Researcher: The target is a BolA family transcriptional regulator from Gammaproteobacteria, and the binder is an antibody Fv, numbered sequentially along each chain.

Target sequence: MTEQELTALLLGAFPGSDVSVSLDGGHVDIHIISNAFEGLRPVACQQKVYAPLSGLIADGTLHAVNIKTGTPTSADNE

Starting design: VH: QVQLVQSGAEVKKPGSSVKVSCKASGGSFSNHSIHWVRQAPGQGLEWIGRINTMFGLANYNQKFKGRATITADKSTSTAYMELSSLRSEDTAVYYCARISFRGLLALAYWGQGTLVTVSS VL: QIQLTQSPSSLSASVGDRVTITCSASSSVLFIYWYQQKPGKAPKAWIYYTNYLYSGVPSRFSGSGSGTDYTLTISSLQPEDFATYYCQQRYSNEYTFGGGTKVEIK

Here is the predicted structure of the unmutated complex.
Amino acid sequence: MTEQELTALLLGAFPGSDVSVSLDGGHVDIHIISNAFEGLRPVACQQKVYAPLSGLIADGTLHAVNIKTGTPTSADNE
Amino acid sequence: QVQLVQSGAEVKKPGSSVKVSCKASGGSFSNHSIHWVRQAPGQGLEWIGRINTMFGLANYNQKFKGRATITADKSTSTAYMELSSLRSEDTAVYYCARISFRGLLALAYWGQGTLVTVSS
Amino acid sequence: QIQLTQSPSSLSASVGDRVTITCSASSSVLFIYWYQQKPGKAPKAWIYYTNYLYSGVPSRFSGSGSGTDYTLTISSLQPEDFATYYCQQRYSNEYTFGGGTKVEIK
Repeated sequence: MTEQELTALLLGAFPGSDVSVSLDGGHVDIHIISNAFEGLRPVACQQKVYAPLSGLIADGTLHAVNIKTGTPTSADNE
Repeated sequence: QVQLVQSGAEVKKPGSSVKVSCKASGGSFSNHSIHWVRQAPGQGLEWIGRINTMFGLANYNQKFKGRATITADKSTSTAYMELSSLRSEDTAVYYCARISFRGLLALAYWGQGTLVTVSS
Repeated sequence: QIQLTQSPSSLSASVGDRVTITCSASSSVLFIYWYQQKPGKAPKAWIYYTNYLYSGVPSRFSGSGSGTDYTLTISSLQPEDFATYYCQQRYSNEYTFGGGTKVEIK
């Protein structure tokens, strides 16, 4: 699993998101801004990002996952 | 609409540094990436790096890592790109650009460009 | 890093011609962006995610491709299409532009 493959996975799950992925072994840092997080509480945002990763976590490919989420501002949702 | 206004042209000597500003108006600055792209005379576009203004994280083209520093000031809606150890090859127009989420992260909003001339 | 090679570097064509520009990546990418730049002006977003036209782009423009090979096509070249076109990719938070294709009207 490469950073490119993981970025592609997240872009597939969150089309049009601004995604930054840093992968070091089984440790991943994910910073993602997406309309998909609008109106969600922090736990729900975490759960949405974990969902496409669940198989990789379950099989041990990823074992430390740090996620930060955000939303575009309303002015940018032209 | 979103407008990006850059600082004016600069003439620099080799070995010095330049810091170009990019002020955003007419739209949100927060939660968006600001990119820096340069174009040497008669040449193509070259990506320097970007900053995610929400998280304060910058990513750089490896070619410029160690010489380029990209920062943002949310209170003034201004991004900065500083390039150190200038050489004649750094003579270029420097653009800032902001993504559009509607355009699926296309660089949709561009500043007017800042000419930086490096000469002895 | 992923390098993008555009072909041709320049071309001349007549109004009404079908024009095709290629962008080849050194390894597989998911999608390509295209930008139009006229002399003395900043680039404009033109095509995003391989085949979606940016707002205001005429329908005579189209994009296609997958993997390593992508194209921008102008079905019937118009005088206002005289410009340089750049492809761009994004991968692992690094962005790469192609070298550009200059389109000249005969």

How does this design sit on the target?

Modeller: All the structures and binding effects here are computed, not measured. VH makes most of the contacts. VH S33, R50, I99, F101 and L105 gather around D18 on a target strand, while VH M54, F55 and L57 in CDR-H2 cover a strand surface that includes target H31 and I33. VH N31, H32, R98 and R102 reach the target's C-terminal stretch, and VL meets a helix at target Q4 and A8.

Researcher: What does VH S33Y do in CDR-H1?

Modeller: The serine hydrogen-bonds to target D18. Tyrosine is predicted to destabilize the complex. The variant has no reliable pose, but a large ring probably cannot put its hydroxyl where serine does.

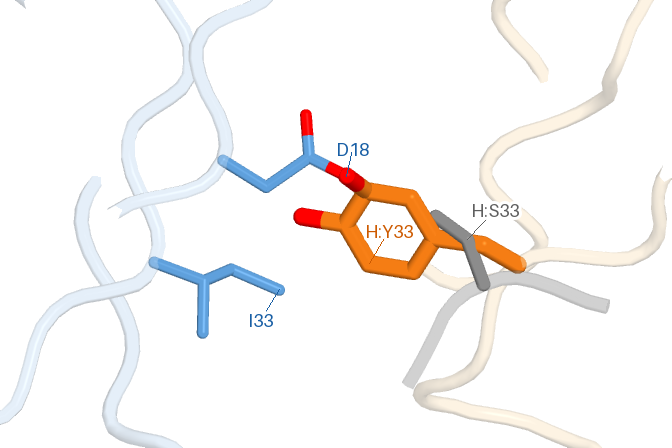
VH S33Y, with the old side chain in gray, the new one in orange, and target D18 and I33 in blue. In every panel, a dashed line is a polar contact in that particular model; a bond that most other predictions lack is treated as absent in the text.

Researcher: And VH N31L, in the same loop?

Modeller: The asparagine forms a hydrogen bond with the backbone of target T71. Predicted affinity falls with leucine. Its placement is uncertain, though a nonpolar side chain cannot keep that bond, which may explain the loss.

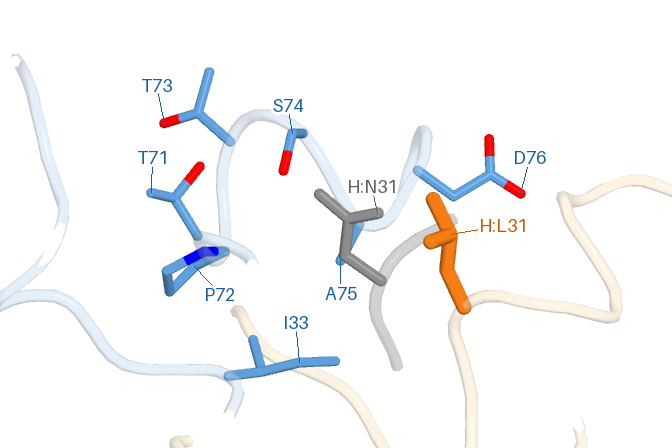
VH N31L beside target T71, P72 and T73.

Researcher: What about VH F55L in CDR-H2?

Modeller: The phenylalanine lies against target H31, I33, K68 and T69. The modelled interface deteriorates, and no dependable pose emerges. Leucine is hydrophobic too, but may be too small to cover this patch.

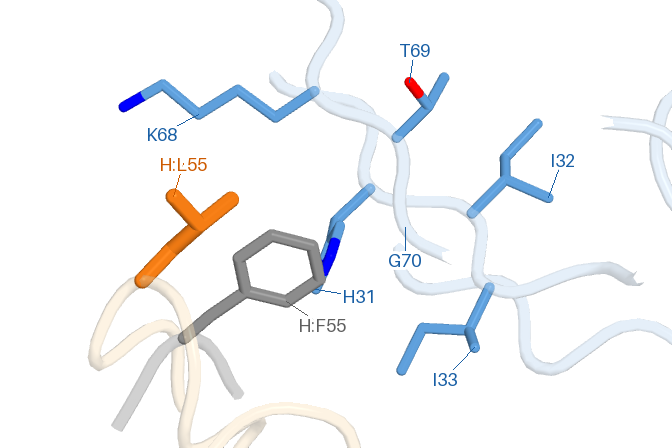
VH F55L with target H31, I33, K68 and T69.

Researcher: How does VH S28E fare?

Modeller: This CDR-H1 serine rests against target T73. Predicted affinity is about the same. Glutamate keeps that contact and reaches target A75, but gains no salt bridge, so its charge seems to add little. The serine stays.

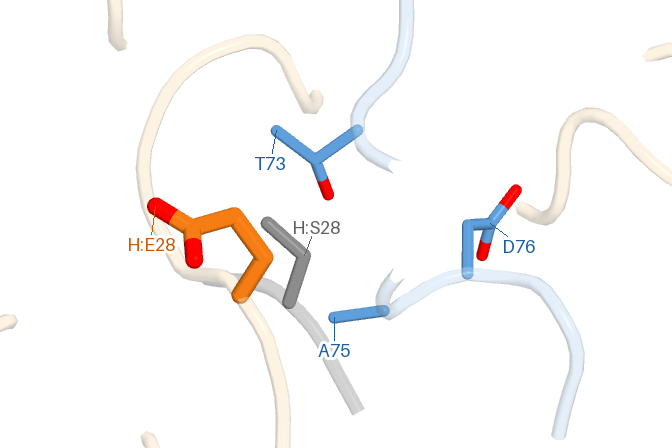
VH S28E near target T73, A75 and D76.

Researcher: What happens with VH F55I?

Modeller: This replaces the ring over target H31, I33, K68 and T69, and is predicted to impair binding. The new contacts cannot be assigned with confidence. Like leucine, isoleucine lacks the broad, flat face that this surface appears to suit.

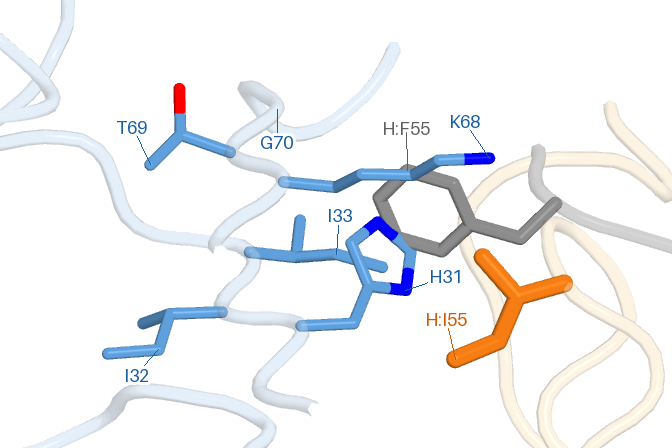
VH F55I facing target H31, I33, K68 and T69.

Researcher: And VH L105R in CDR-H3?

Modeller: The leucine sits against target G16, S17 and D18. The predicted stability of the complex hardly changes, so leucine is retained. Arginine keeps those contacts, hydrogen-bonds to the target S17 backbone and forms a salt bridge with D18. VH N52 also gains a bond to target D18 and VH N31 touches target P72, while VH I99 loses its contact with D18. The cost of stripping water from the charged groups may offset the gains.

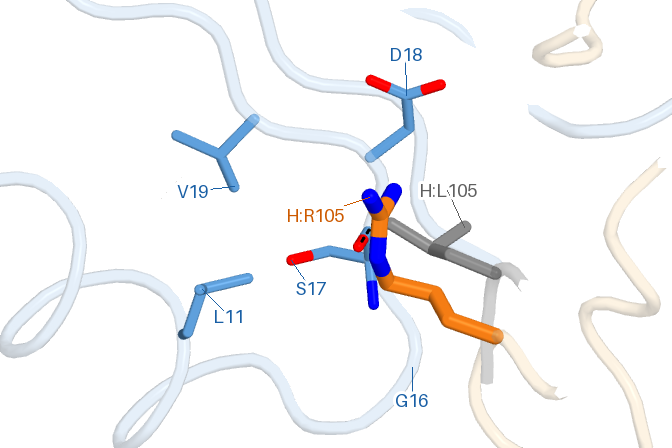
VH L105R alongside target G16, S17 and D18.

Researcher: What does VH F55M give?

Modeller: The aromatic contact with target H31, I33, K68 and T69 is again replaced, and predicted affinity is lower. The pose is unresolved, but a flexible chain is plausibly a poor substitute for a rigid ring.

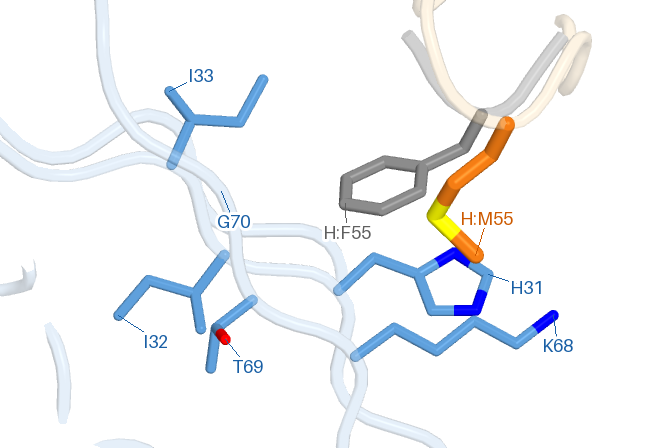
VH F55M laid onto the earlier design's pose, with target H31, I33, K68 and T69.

Researcher: What about VL L30Y in CDR-L1?

Modeller: The leucine touches A8 on the target helix. Tyrosine is predicted to stabilize the complex, making this the best design so far, and later variants carry it. The ring also touches target A8, while VH I99 loses its contact with target D18. Tyrosine may cover the helix more fully, but the contacts alone do not explain the gain.

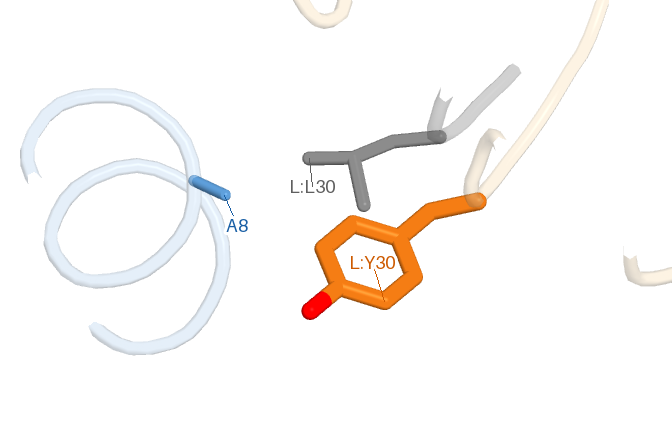
VL L30Y next to target A8.

Researcher: How does VL Y91D in CDR-L3 compare with that design?

Modeller: There, VL Y91 leans on target A8. The replacement is predicted to impair binding and is dropped. Aspartate only grazes target Q4, T7 and A8, although VH I99 regains target D18 and VL Y49 bonds to the target G16 backbone. A negative charge may be unwelcome beside a target helix bearing E3 and E5.

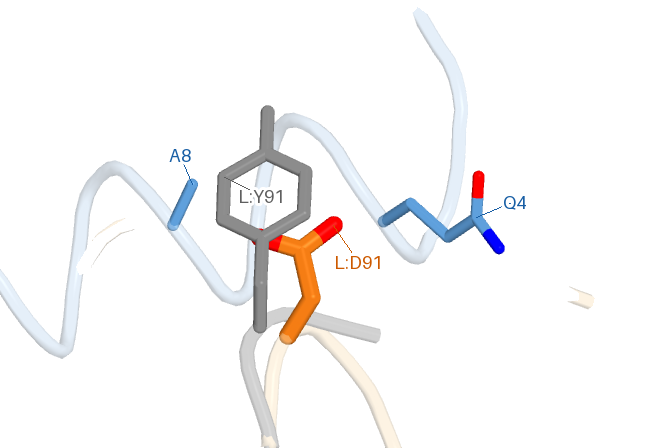
VL Y91D with target Q4 and A8.

Researcher: And VH S33N?

Modeller: The serine donates its hydrogen bond to target D18. Predicted affinity falls sharply, and the variant cannot be placed reliably. Asparagine and tyrosine can both form hydrogen bonds, so their results suggest that serine's small size and short reach matter.

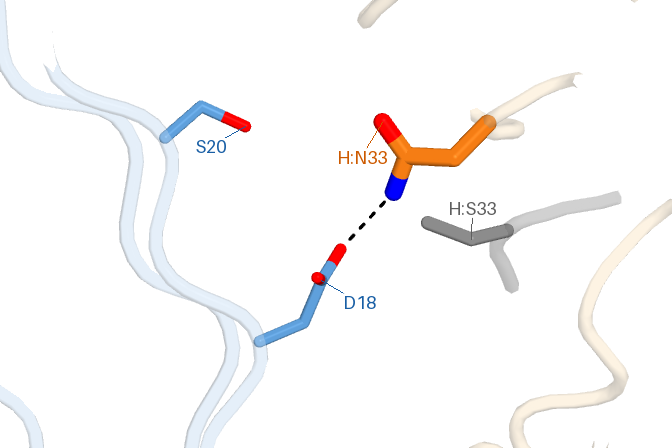
VH S33N near target D18 and S20.

Researcher: What does VH N52M do in CDR-H2?

Modeller: The asparagine only brushes target D18 and I33. The modelled interface improves greatly, and this becomes the best design so far. Methionine packs against target D18, H31 and I33, probably filling underused space beside the patch that VH F55 covers. VH N59 takes over from VH R50 in hydrogen-bonding to target S20, and VH I99 touches target D18 again.

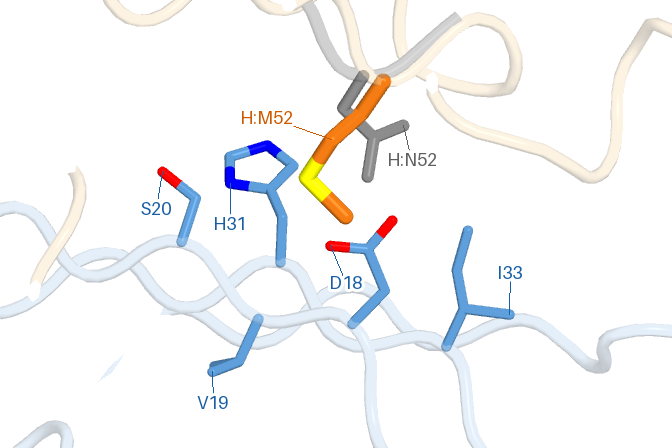
VH N52M among target D18, S20, H31 and I33.

Researcher: With both replacements in place, what about VL Y91S?

Modeller: The tyrosine now contacts target Q4 and A8. Predicted affinity holds roughly level, and tyrosine stays. Serine makes only faint contact with target Q4, T7 and A8, so the ring seems dispensable. That points to charge as aspartate's problem, though the two variants have different backgrounds.

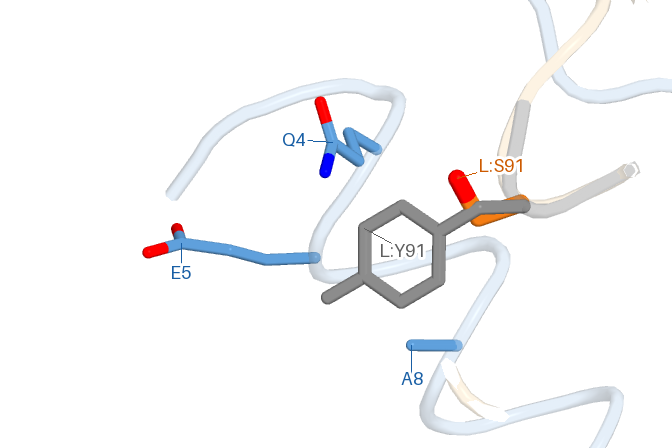
VL Y91S beside target Q4, E5 and A8.

Researcher: And VH L104H in CDR-H3?

Modeller: The leucine rests on target G16. Histidine is predicted to leave binding much as it is and is not kept. It makes no lasting target contact, while VL Y49 gains a bond to the target P15 backbone. Either the leucine contributes little or the new bond compensates.

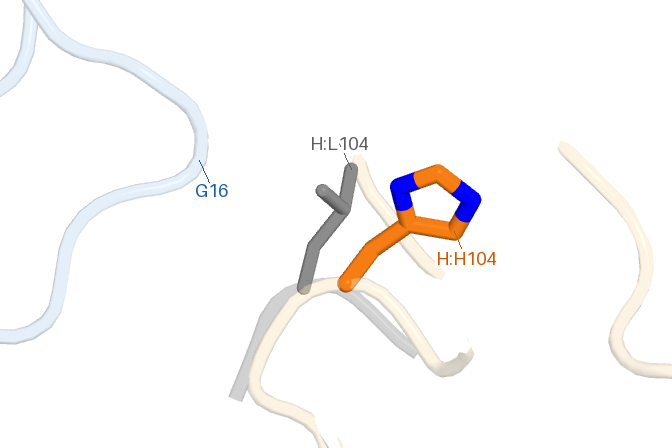
VH L104H near target G16.

Researcher: What happens with VL Y54T in CDR-L2?

Modeller: The tyrosine has no persistent contact with the target. The modelled interface is about as good as before, so the design stays as it is. Threonine does not engage the target either, and the loss of VH N31's contact with target T73 appears to cost little.

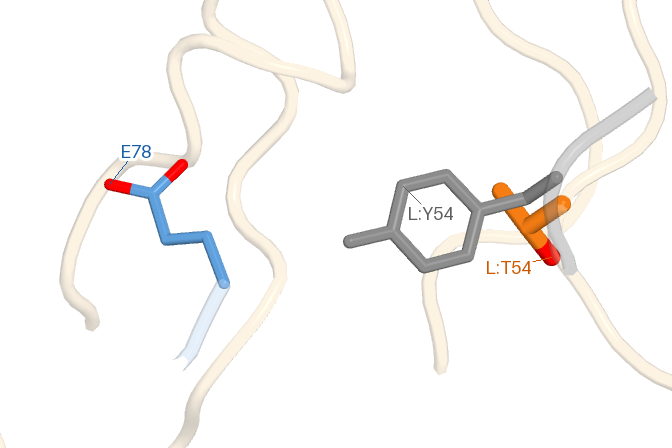
VL Y54T shown with target E78.

Researcher: How about VH R102N in CDR-H3?

Modeller: The arginine lies against target E78 and bonds to its backbone, while its own backbone bonds to target D76. Predicted affinity is essentially unchanged, and arginine remains. Asparagine merely skims target N77, which suggests that those contacts with the possibly mobile chain end are worth little.

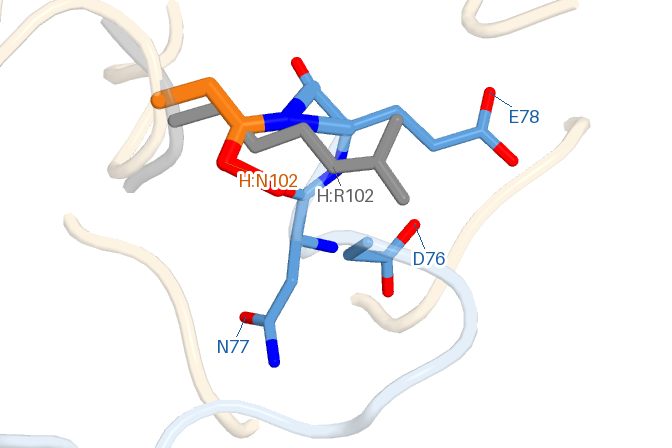
VH R102N by target D76, N77 and E78.

Researcher: What does VH F55M do now that VH M52 and VL Y30 are present?

Modeller: The phenylalanine still spans target H31, I33, K68 and T69. Methionine is predicted to destabilize this complex too. It keeps only target H31 and K68, while VH N59 loses its bond to target S20 and VH I99 its contact with target D18. Incomplete coverage would fit all the replacements tried here.

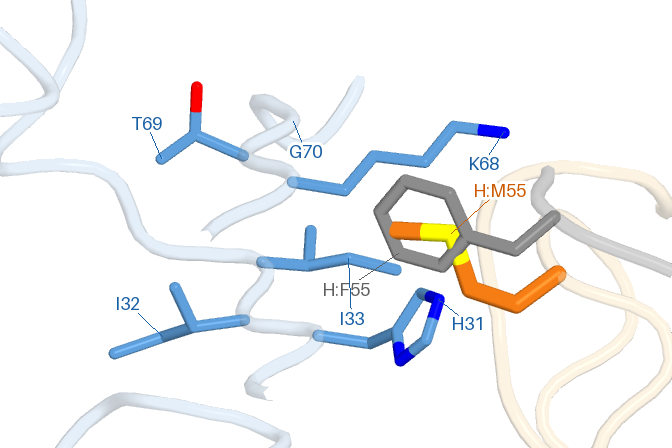
VH F55M against target H31, I33, K68 and T69.

Researcher: Which design is best overall?

Modeller: It is the starting design with VH N52M/VL L30Y. Its predicted affinity is far higher than the start's, and its interface is modelled with confidence.

Final design: VH: QVQLVQSGAEVKKPGSSVKVSCKASGGSFSNHSIHWVRQAPGQGLEWIGRIMTMFGLANYNQKFKGRATITADKSTSTAYMELSSLRSEDTAVYYCARISFRGLLALAYWGQGTLVTVSS VL: QIQLTQSPSSLSASVGDRVTITCSASSSVYFIYWYQQKPGKAPKAWIYYTNYLYSGVPSRFSGSGSGTDYTLTISSLQPEDFATYYCQQRYSNEYTFGGGTKVEIK

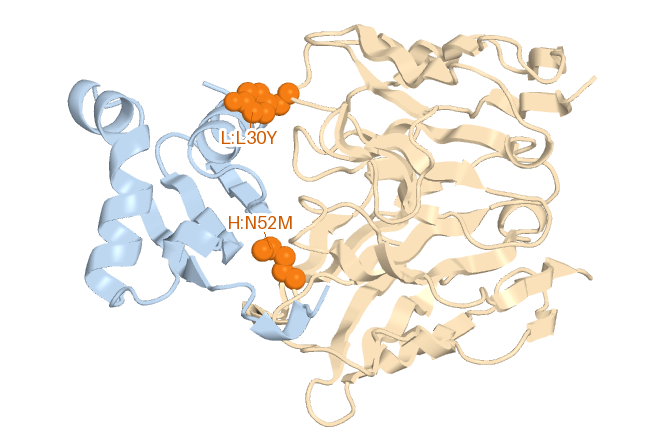
The whole final complex, with the target in pale blue, the binder in pale orange, and the VH M52 and VL Y30 side chains as orange spheres.

Researcher: What does this target want from a binder?

Modeller: The predictions favor close packing on the target strands around D18, H31 and I33. That means methionine at VH 52, an aromatic ring at VH 55, and a small serine at VH 33 bonding to target D18 beside the salt bridge from VH R50. They also favor asparagine at VH 31 for the target T71 backbone, and tyrosine over leucine at VL 30.

They argue against larger side chains at VH 33, aliphatic ones at VH 55, leucine at VH 31 and aspartate at VL 91. VH 28, 102, 104 and 105 and VL 54 each tolerate the replacement tried, but even an added salt bridge at VH 105 brings no clear rise in predicted affinity.